A phenylalanine on a loop of the Erf-like ssDNA annealing protein lay between two helices of a 64-residue minibinder, in a site that also offered a tryptophan, tyrosines and lysines. All structures and outcomes here were computed rather than measured, with each effect judged by a score for the predicted interface.

Target sequence: MDKFRLLEASDIEVKVKQVKQNGAVLLLYKTARTDMDILDETVGSENWTNDYREIKGNLYCGIAIREGDAWTWKWDCGIESREDGEGNEKKGEASDAFKRAGFRWGIGRELYTAPFIWVPSEKMNILESNGKFRTFDTFSVEKIAYGDNRRISGLSILNNRTGKRAFVWAMS

Starting binder sequence: RDEEELRRLKRAEARFQRNFAPFMERYHKKLLKGSPADEAELDELANEAGKFRQRFAEIYRRMQ

Co-folded model of the target and the binder:
Amino acid sequence: MDKFRLLEASDIEVKVKQVKQNGAVLLLYKTARTDMDILDETVGSENWTNDYREIKGNLYCGIAIREGDAWTWKWDCGIESREDGEGNEKKGEASDAFKRAGFRWGIGRELYTAPFIWVPSEKMNILESNGKFRTFDTFSVEKIAYGDNRRISGLSILNNRTGKRAFVWAMS
Amino acid sequence: RDEEELRRLKRAEARFQRNFAPFMERYHKKLLKGSPADEAELDELANEAGKFRQRFAEIYRRMQ
Repeated sequence: MDKFRLLEASDIEVKVKQVKQNGAVLLLYKTARTDMDILDETVGSENWTNDYREIKGNLYCGIAIREGDAWTWKWDCGIESREDGEGNEKKGEASDAFKRAGFRWGIGRELYTAPFIWVPSEKMNILESNGKFRTFDTFSVEKIAYGDNRRISGLSILNNRTGKRAFVWAMS
Repeated sequence: RDEEELRRLKRAEARFQRNFAPFMERYHKKLLKGSPADEAELDELANEAGKFRQRFAEIYRRMQ
């Protein structure tokens, strides 16, 4: 089986993690379609499948890949959304379990090597209410580059509202 | 003078990025695998990043 390709900018979703008066922390995630696209490209759509199981209230997703006549399954669990304060089943939990099963296969592990991403308040709109800060700005990866051992070596991120770069970084 | 201070601050910010890179890798691994990540340490790093930007803004204002 060939190695899974490295994530391109369009495979990556940028989320705002923390917002402070003077800036915000961003994190990089796989998009909802990333793992399906890479599985199709690498092994062919007829050579992988997935399944879901609920065990004691936790949703598990398995991804199986066929090599020759043998299927290999790798399973992972979706995160319970306690941080969201919402306890009902959601399509997000199923997507999360699927993405984690993809990480178990090795898809997108390069995201572990992302730098600390800080966007200063001069490059985004930050609103204050009741001592808390937030933004309605969204961000996208403009360019991503890789070096040795599939590690991220360069990254640029656009603020979607302004169309301008909010963060630029390169490994020395 | 202000240009030299700016260069020195840029070098300090680069050192800051290098010094916490190992933490960021551990943080990302935990976050993306669904394990609890060290949110308090991330918050401290964000506060330090903000101090650099405050210093940059002060220098740029003086240069105008």

That phenylalanine, target F116, was surrounded by binder M24 from the first helix and L42, L45 and A49 from the second. Each variant was made from the best binder so far, called the template, and compared with it. Edit positions always refer to the binder.

H to W at position 28, with A to E at position 46, gave far lower predicted affinity. Binder H28 had hydrogen-bonded to the backbone of target Y112 and A114, while A46 sat against target K20 and W118. The variant could not be placed reliably. Tryptophan may have been too large for the histidine's site, or glutamate too long and polar for the alanine's.

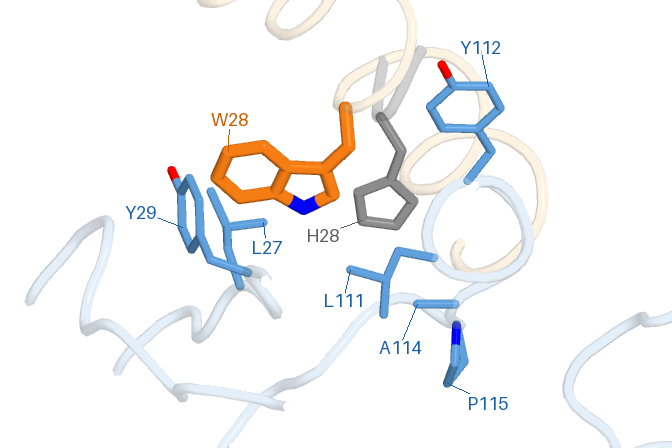
H to W at position 28, overlaid on the template's pose, with the old side chain gray, the new one orange, and target residues including Y112 and A114 blue. In every panel, a dashed line is a polar contact in that particular model; a bond that most other predictions lack is treated as absent in the text.

With H to V at position 28 and D to N at position 43, computed binding went down sharply. No dependable arrangement emerged, but valine's side chain cannot make the histidine's hydrogen bonds, and neutral asparagine cannot keep the salt bridge from binder D43 to target K20. Either loss could have mattered.

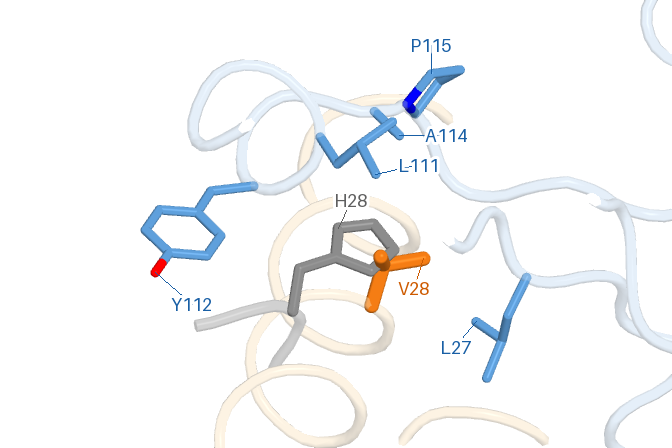
H to V at position 28, overlaid on the template's pose near target L111, Y112 and A114.

The variant carrying L to F at position 31 and G to L at position 34 was inferior by the score. In the binder's loop, L31 had rested against target L27 and Y29, and G34 had only grazed target I79 and R100. The new placement was uncertain. Extra bulk, or the loss of glycine's backbone freedom, may have distorted the loop.

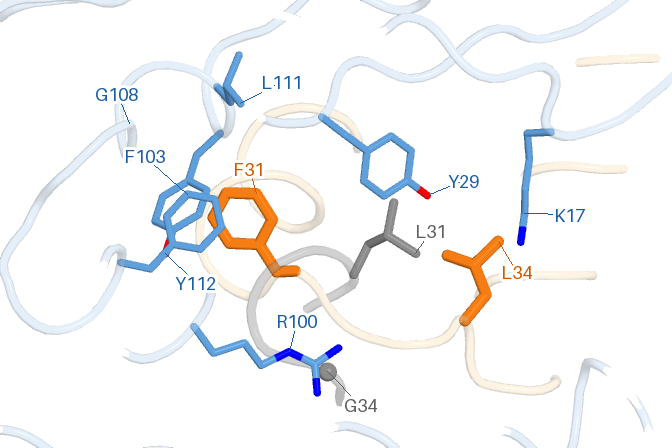
L to F at position 31 and G to L at position 34, overlaid on the template's pose near target Y29, R100 and F103.

D to W at position 43 and N to Q at position 47 lowered predicted affinity greatly. Both original residues had engaged target K20, the aspartate by a salt bridge and the asparagine by a hydrogen bond. The variant's contacts were unresolved, but removing the charge and lengthening the amide plausibly left that lysine poorly partnered.

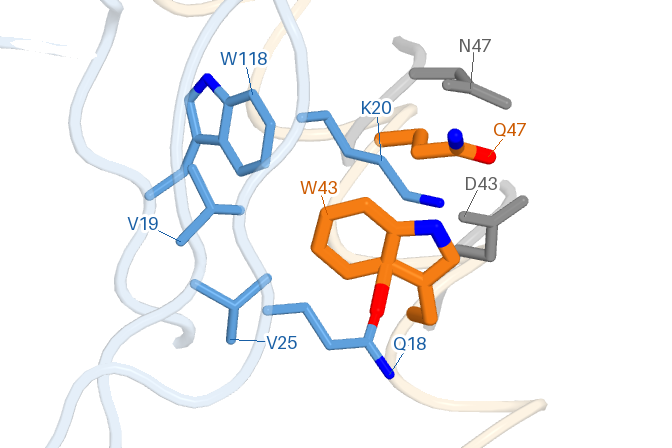
D to W at position 43 and N to Q at position 47, with target Q18, K20 and W118.

Computed binding fell steeply after G to Q at position 34 and G to Y at position 50. Both glycines had made only marginal contact, G34 with target I79 and R100, and G50 with target N22 and W118. Those contacts did not explain the result, and no trustworthy complex was predicted. There may have been little room for larger side chains.

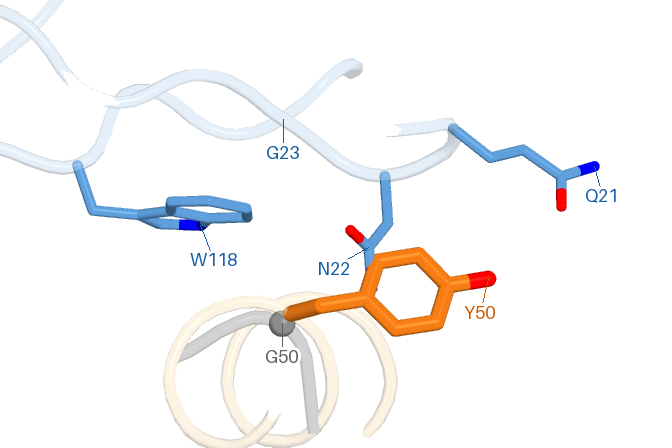
G to Y at position 50, overlaid on the template's pose near target N22 and W118.

For K to W at position 29 with L to W at position 31, predicted affinity was lower. Binder K29 had lain against target Y112, whereas W29 met target K99, R100 and F103 in a shifted pose. Binder W31 kept target L27, lost target Y29 and made a backbone hydrogen bond to target K17. New packing around target P115 apparently did not offset the loss of binder M24's contact with target F116, E25's salt bridge to target R151 and H28's hydrogen bond to target Y112.

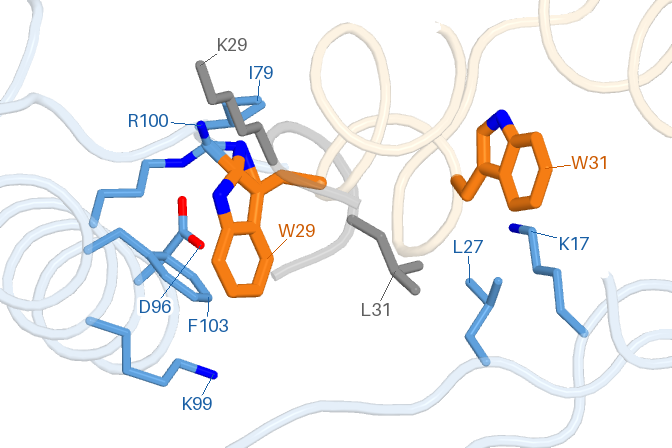
K to W at position 29 and L to W at position 31 near target L27, K99 and F103, with the old binder overlaid on the new pose.

N to R at position 47, paired with G to L at position 50, was far inferior by the score. The binder's position became uncertain. Arginine replaced a hydrogen-bonding partner of target K20 with a like charge, which may have repelled it, and leucine may have crowded target N22 and W118.

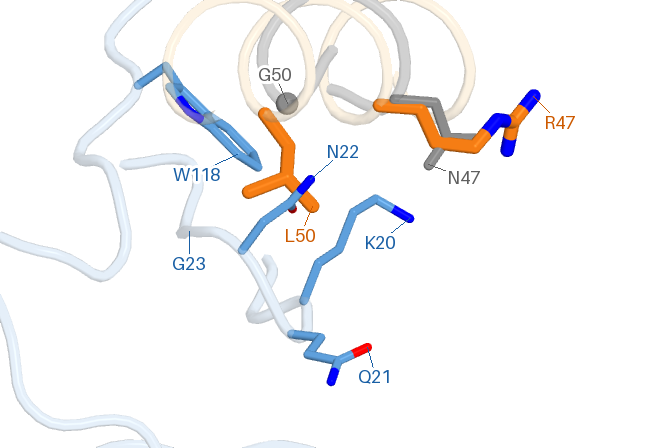
N to R at position 47 and G to L at position 50, overlaid on the template's pose near target K20, N22 and W118.

Q to M at position 17 and H to L at position 28 sent computed binding far down. Binder Q17 had hydrogen-bonded to the target backbone at F116, as H28 had at target Y112 and A114. The variant found no reliable placement. Nonpolar replacements could have left those backbone groups covered but without partners.

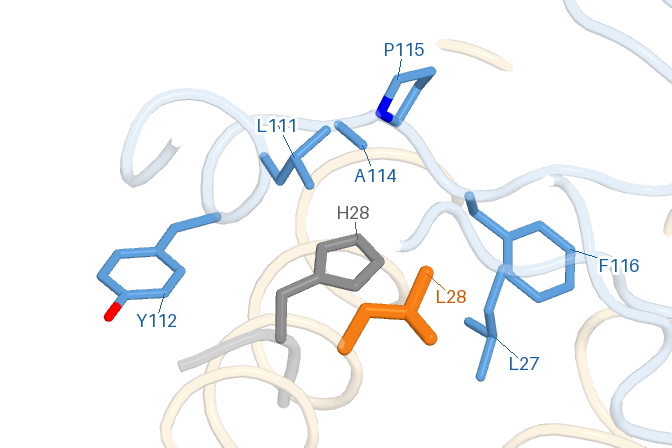
H to L at position 28, overlaid on the template's pose near target Y112, A114 and F116.

Predicted affinity was much lower with K to W at position 33 and R to L at position 53. Binder K33 had only brushed target R100 and Y112, while R53 had lain against target P120 and formed a salt bridge with target E122. With no dependable model of the variant, the effect of a bulky ring in the loop could not be separated from that of the helix edit.

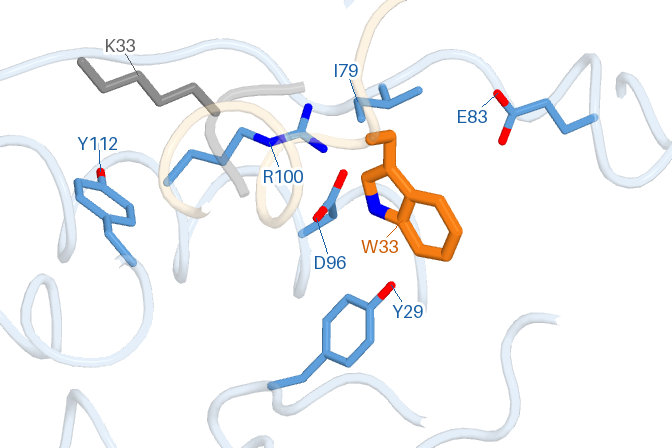
K to W at position 33, overlaid on the template's pose near target D96, R100 and Y112.

With E to Y at position 13 and K to R at position 29, computed binding went up. Neither residue at position 13 touched the target consistently. Arginine kept the lysine's contact with target Y112, and binder K33 gained a backbone hydrogen bond to target R100. Arginine's flat charged group can lie well against a tyrosine, but the contacts did not establish which edit helped. Both were carried into the new template.

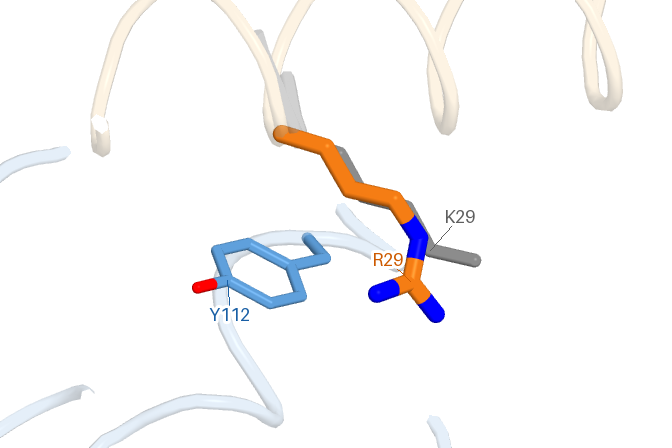
K to R at position 29, beside target Y112.

Q to L at position 17 with G to Y at position 34 was far inferior to that template by the score. Binder Q17 had by then only skimmed target W169, and L17 settled against target F116. Position 34 traded faint contacts with target I79 and R100 for faint ones with target K17 and E86. Despite other gains at target Q18 and F116, binder E25 lost its salt bridge to target R151, H28 its hydrogen bond to target Y112, and L32 its contact with target L111. These losses may have outweighed the added packing.

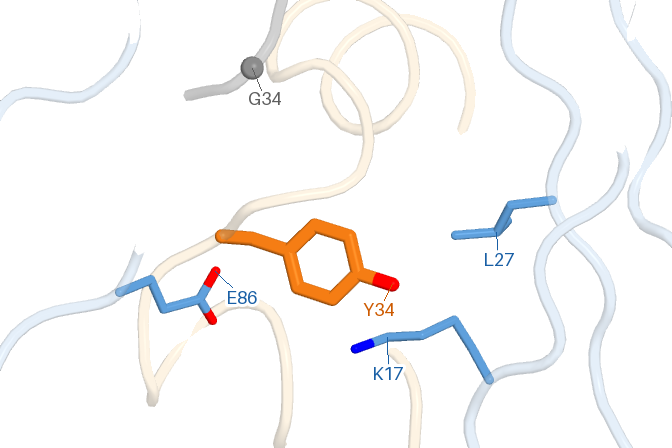
G to Y at position 34 near target K17, L27 and E86, with the old binder overlaid on the new pose.

F to Y at position 16 and L to Q at position 42 brought a large drop in predicted affinity. Both original side chains had touched target F116, and binder L42 had also reached target K17 and V25. The new contacts could not be read with confidence, but both edits added polar groups to a largely hydrophobic cluster, which probably suited it poorly.

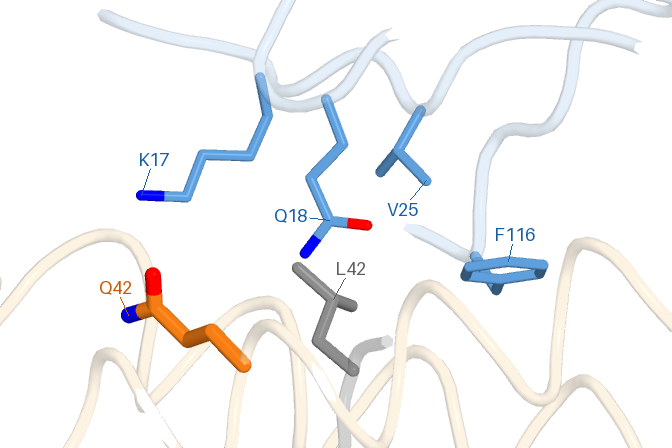
L to Q at position 42, overlaid on the template's pose near target K17, V25 and F116.

After L to W at position 42 and L to F at position 45, computed binding was far weaker. Both leucines had fitted against target F116, and the variant had no well-defined position. Since the replacements were still hydrophobic, the likelier problem was the size and rigid shape of one or both rings.

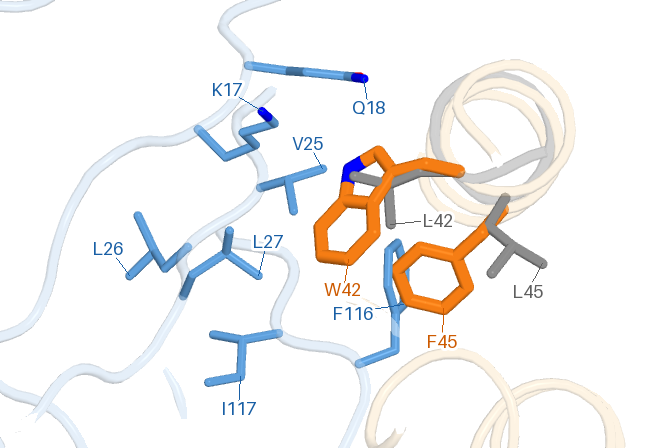
L to W at position 42 and L to F at position 45, overlaid on the template's pose near target V25, L27 and F116.

E to K at position 25, together with D to M at position 43, was greatly inferior by the score. Binder E25 had leaned on target Y112 and paired with target R151, and binder D43 had paired with target K20. No reliable complex resulted. Reversing one charge and removing the other presumably spoiled the match to these basic residues.

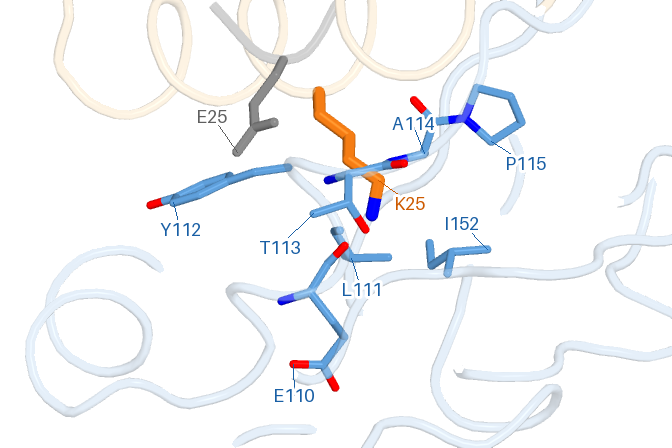
E to K at position 25, overlaid on the template's pose near target E110, Y112 and T113.

Much lower predicted affinity followed R to L at position 18 and M to I at position 24. Binder R18 had scarcely reached target S172, whereas M24 had pressed against target F116. Isoleucine, branched close to the backbone, may have lacked methionine's flexible reach, although the placement was uncertain and losing the arginine could also have contributed.

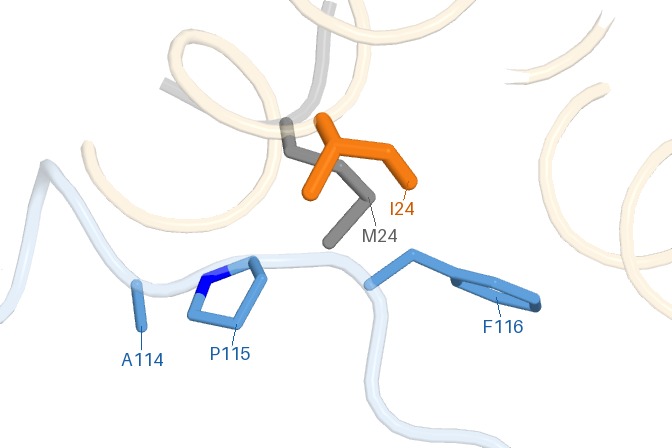
M to I at position 24, with target A114, P115 and F116.

F to A at position 20 and R to K at position 29 gave far higher predicted affinity. Binder F20 had made no lasting target contact, and A20 lightly touched target F116. Lysine stayed against target Y112, as arginine had. These contacts did not account for so large a gain, though removing the ring might have let the helices settle around target F116. This variant became the template.

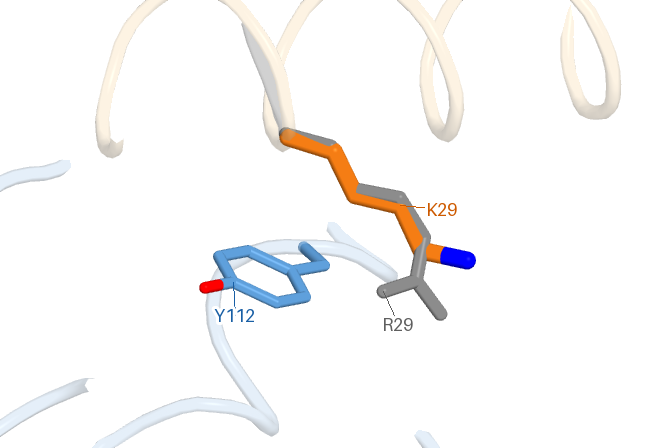
R to K at position 29, beside target Y112.

The variant with K to R at position 29 and R to A at position 53 was superior by the score. Binder R29 kept target Y112 and added a backbone hydrogen bond to target R100. Binder R53 had touched target N22 and P120, hydrogen-bonded to target S121 and paired with target E122, while A53 only grazed target W118 and P120. The pose shifted: binder Q17 gained packing against target P115 and F116, H28 exchanged its hydrogen bond to the backbone of target Y112 for one to target L28, and E25 lost target R151. The gain may have come from this resettling as a whole. Both edits were kept.

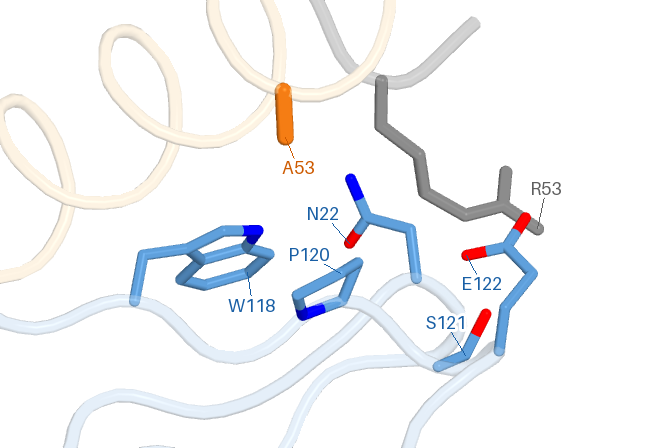
R to A at position 53, with target W118, P120, S121 and E122.

That variant was the best overall, far superior to the start by the score and with a confidently predicted interface. It carried E to Y at position 13, F to A at position 20, K to R at position 29 and R to A at position 53.

Final binder sequence: RDEEELRRLKRAYARFQRNAAPFMERYHRKLLKGSPADEAELDELANEAGKFAQRFAEIYRRMQ

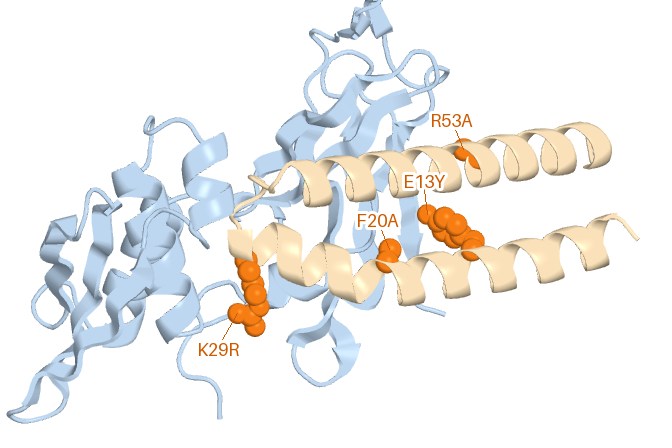
The whole final complex, with the target pale blue, the binder pale orange and the side chains that differ from the start as orange spheres.

The predictions favored a closely fitted hydrophobic surround for target F116, supplied by binder F16, M24, L42 and L45, with the small A46 and A49 also meeting target W118. Binder Y27 and L32 covered target L27, and L31 finished against target D96, K99, R100 and F103. Polar side chains at binder Q17 and H28 bonded to the target backbone, and either lysine or arginine at position 29 suited target Y112. Complementary partners bordered this core: binder E39 for target K17, binder D43 and N47 for target K20, and, in the final pose, binder K30 and K33 for target D84 and D96. The salt bridges to target R151 and E122 were dispensable in that pose.

Because edits came in pairs, each single-position preference remained an inference. The predictions disfavored every variant that replaced binder H28, D43 or N47, enlarged the glycines at positions 34 and 50, put aromatic rings in the connecting loop, or made position 42 polar or bulky. They favored designs that kept the fit around target F116 and the partners of target K20, with small side chains at binder positions 20 and 53.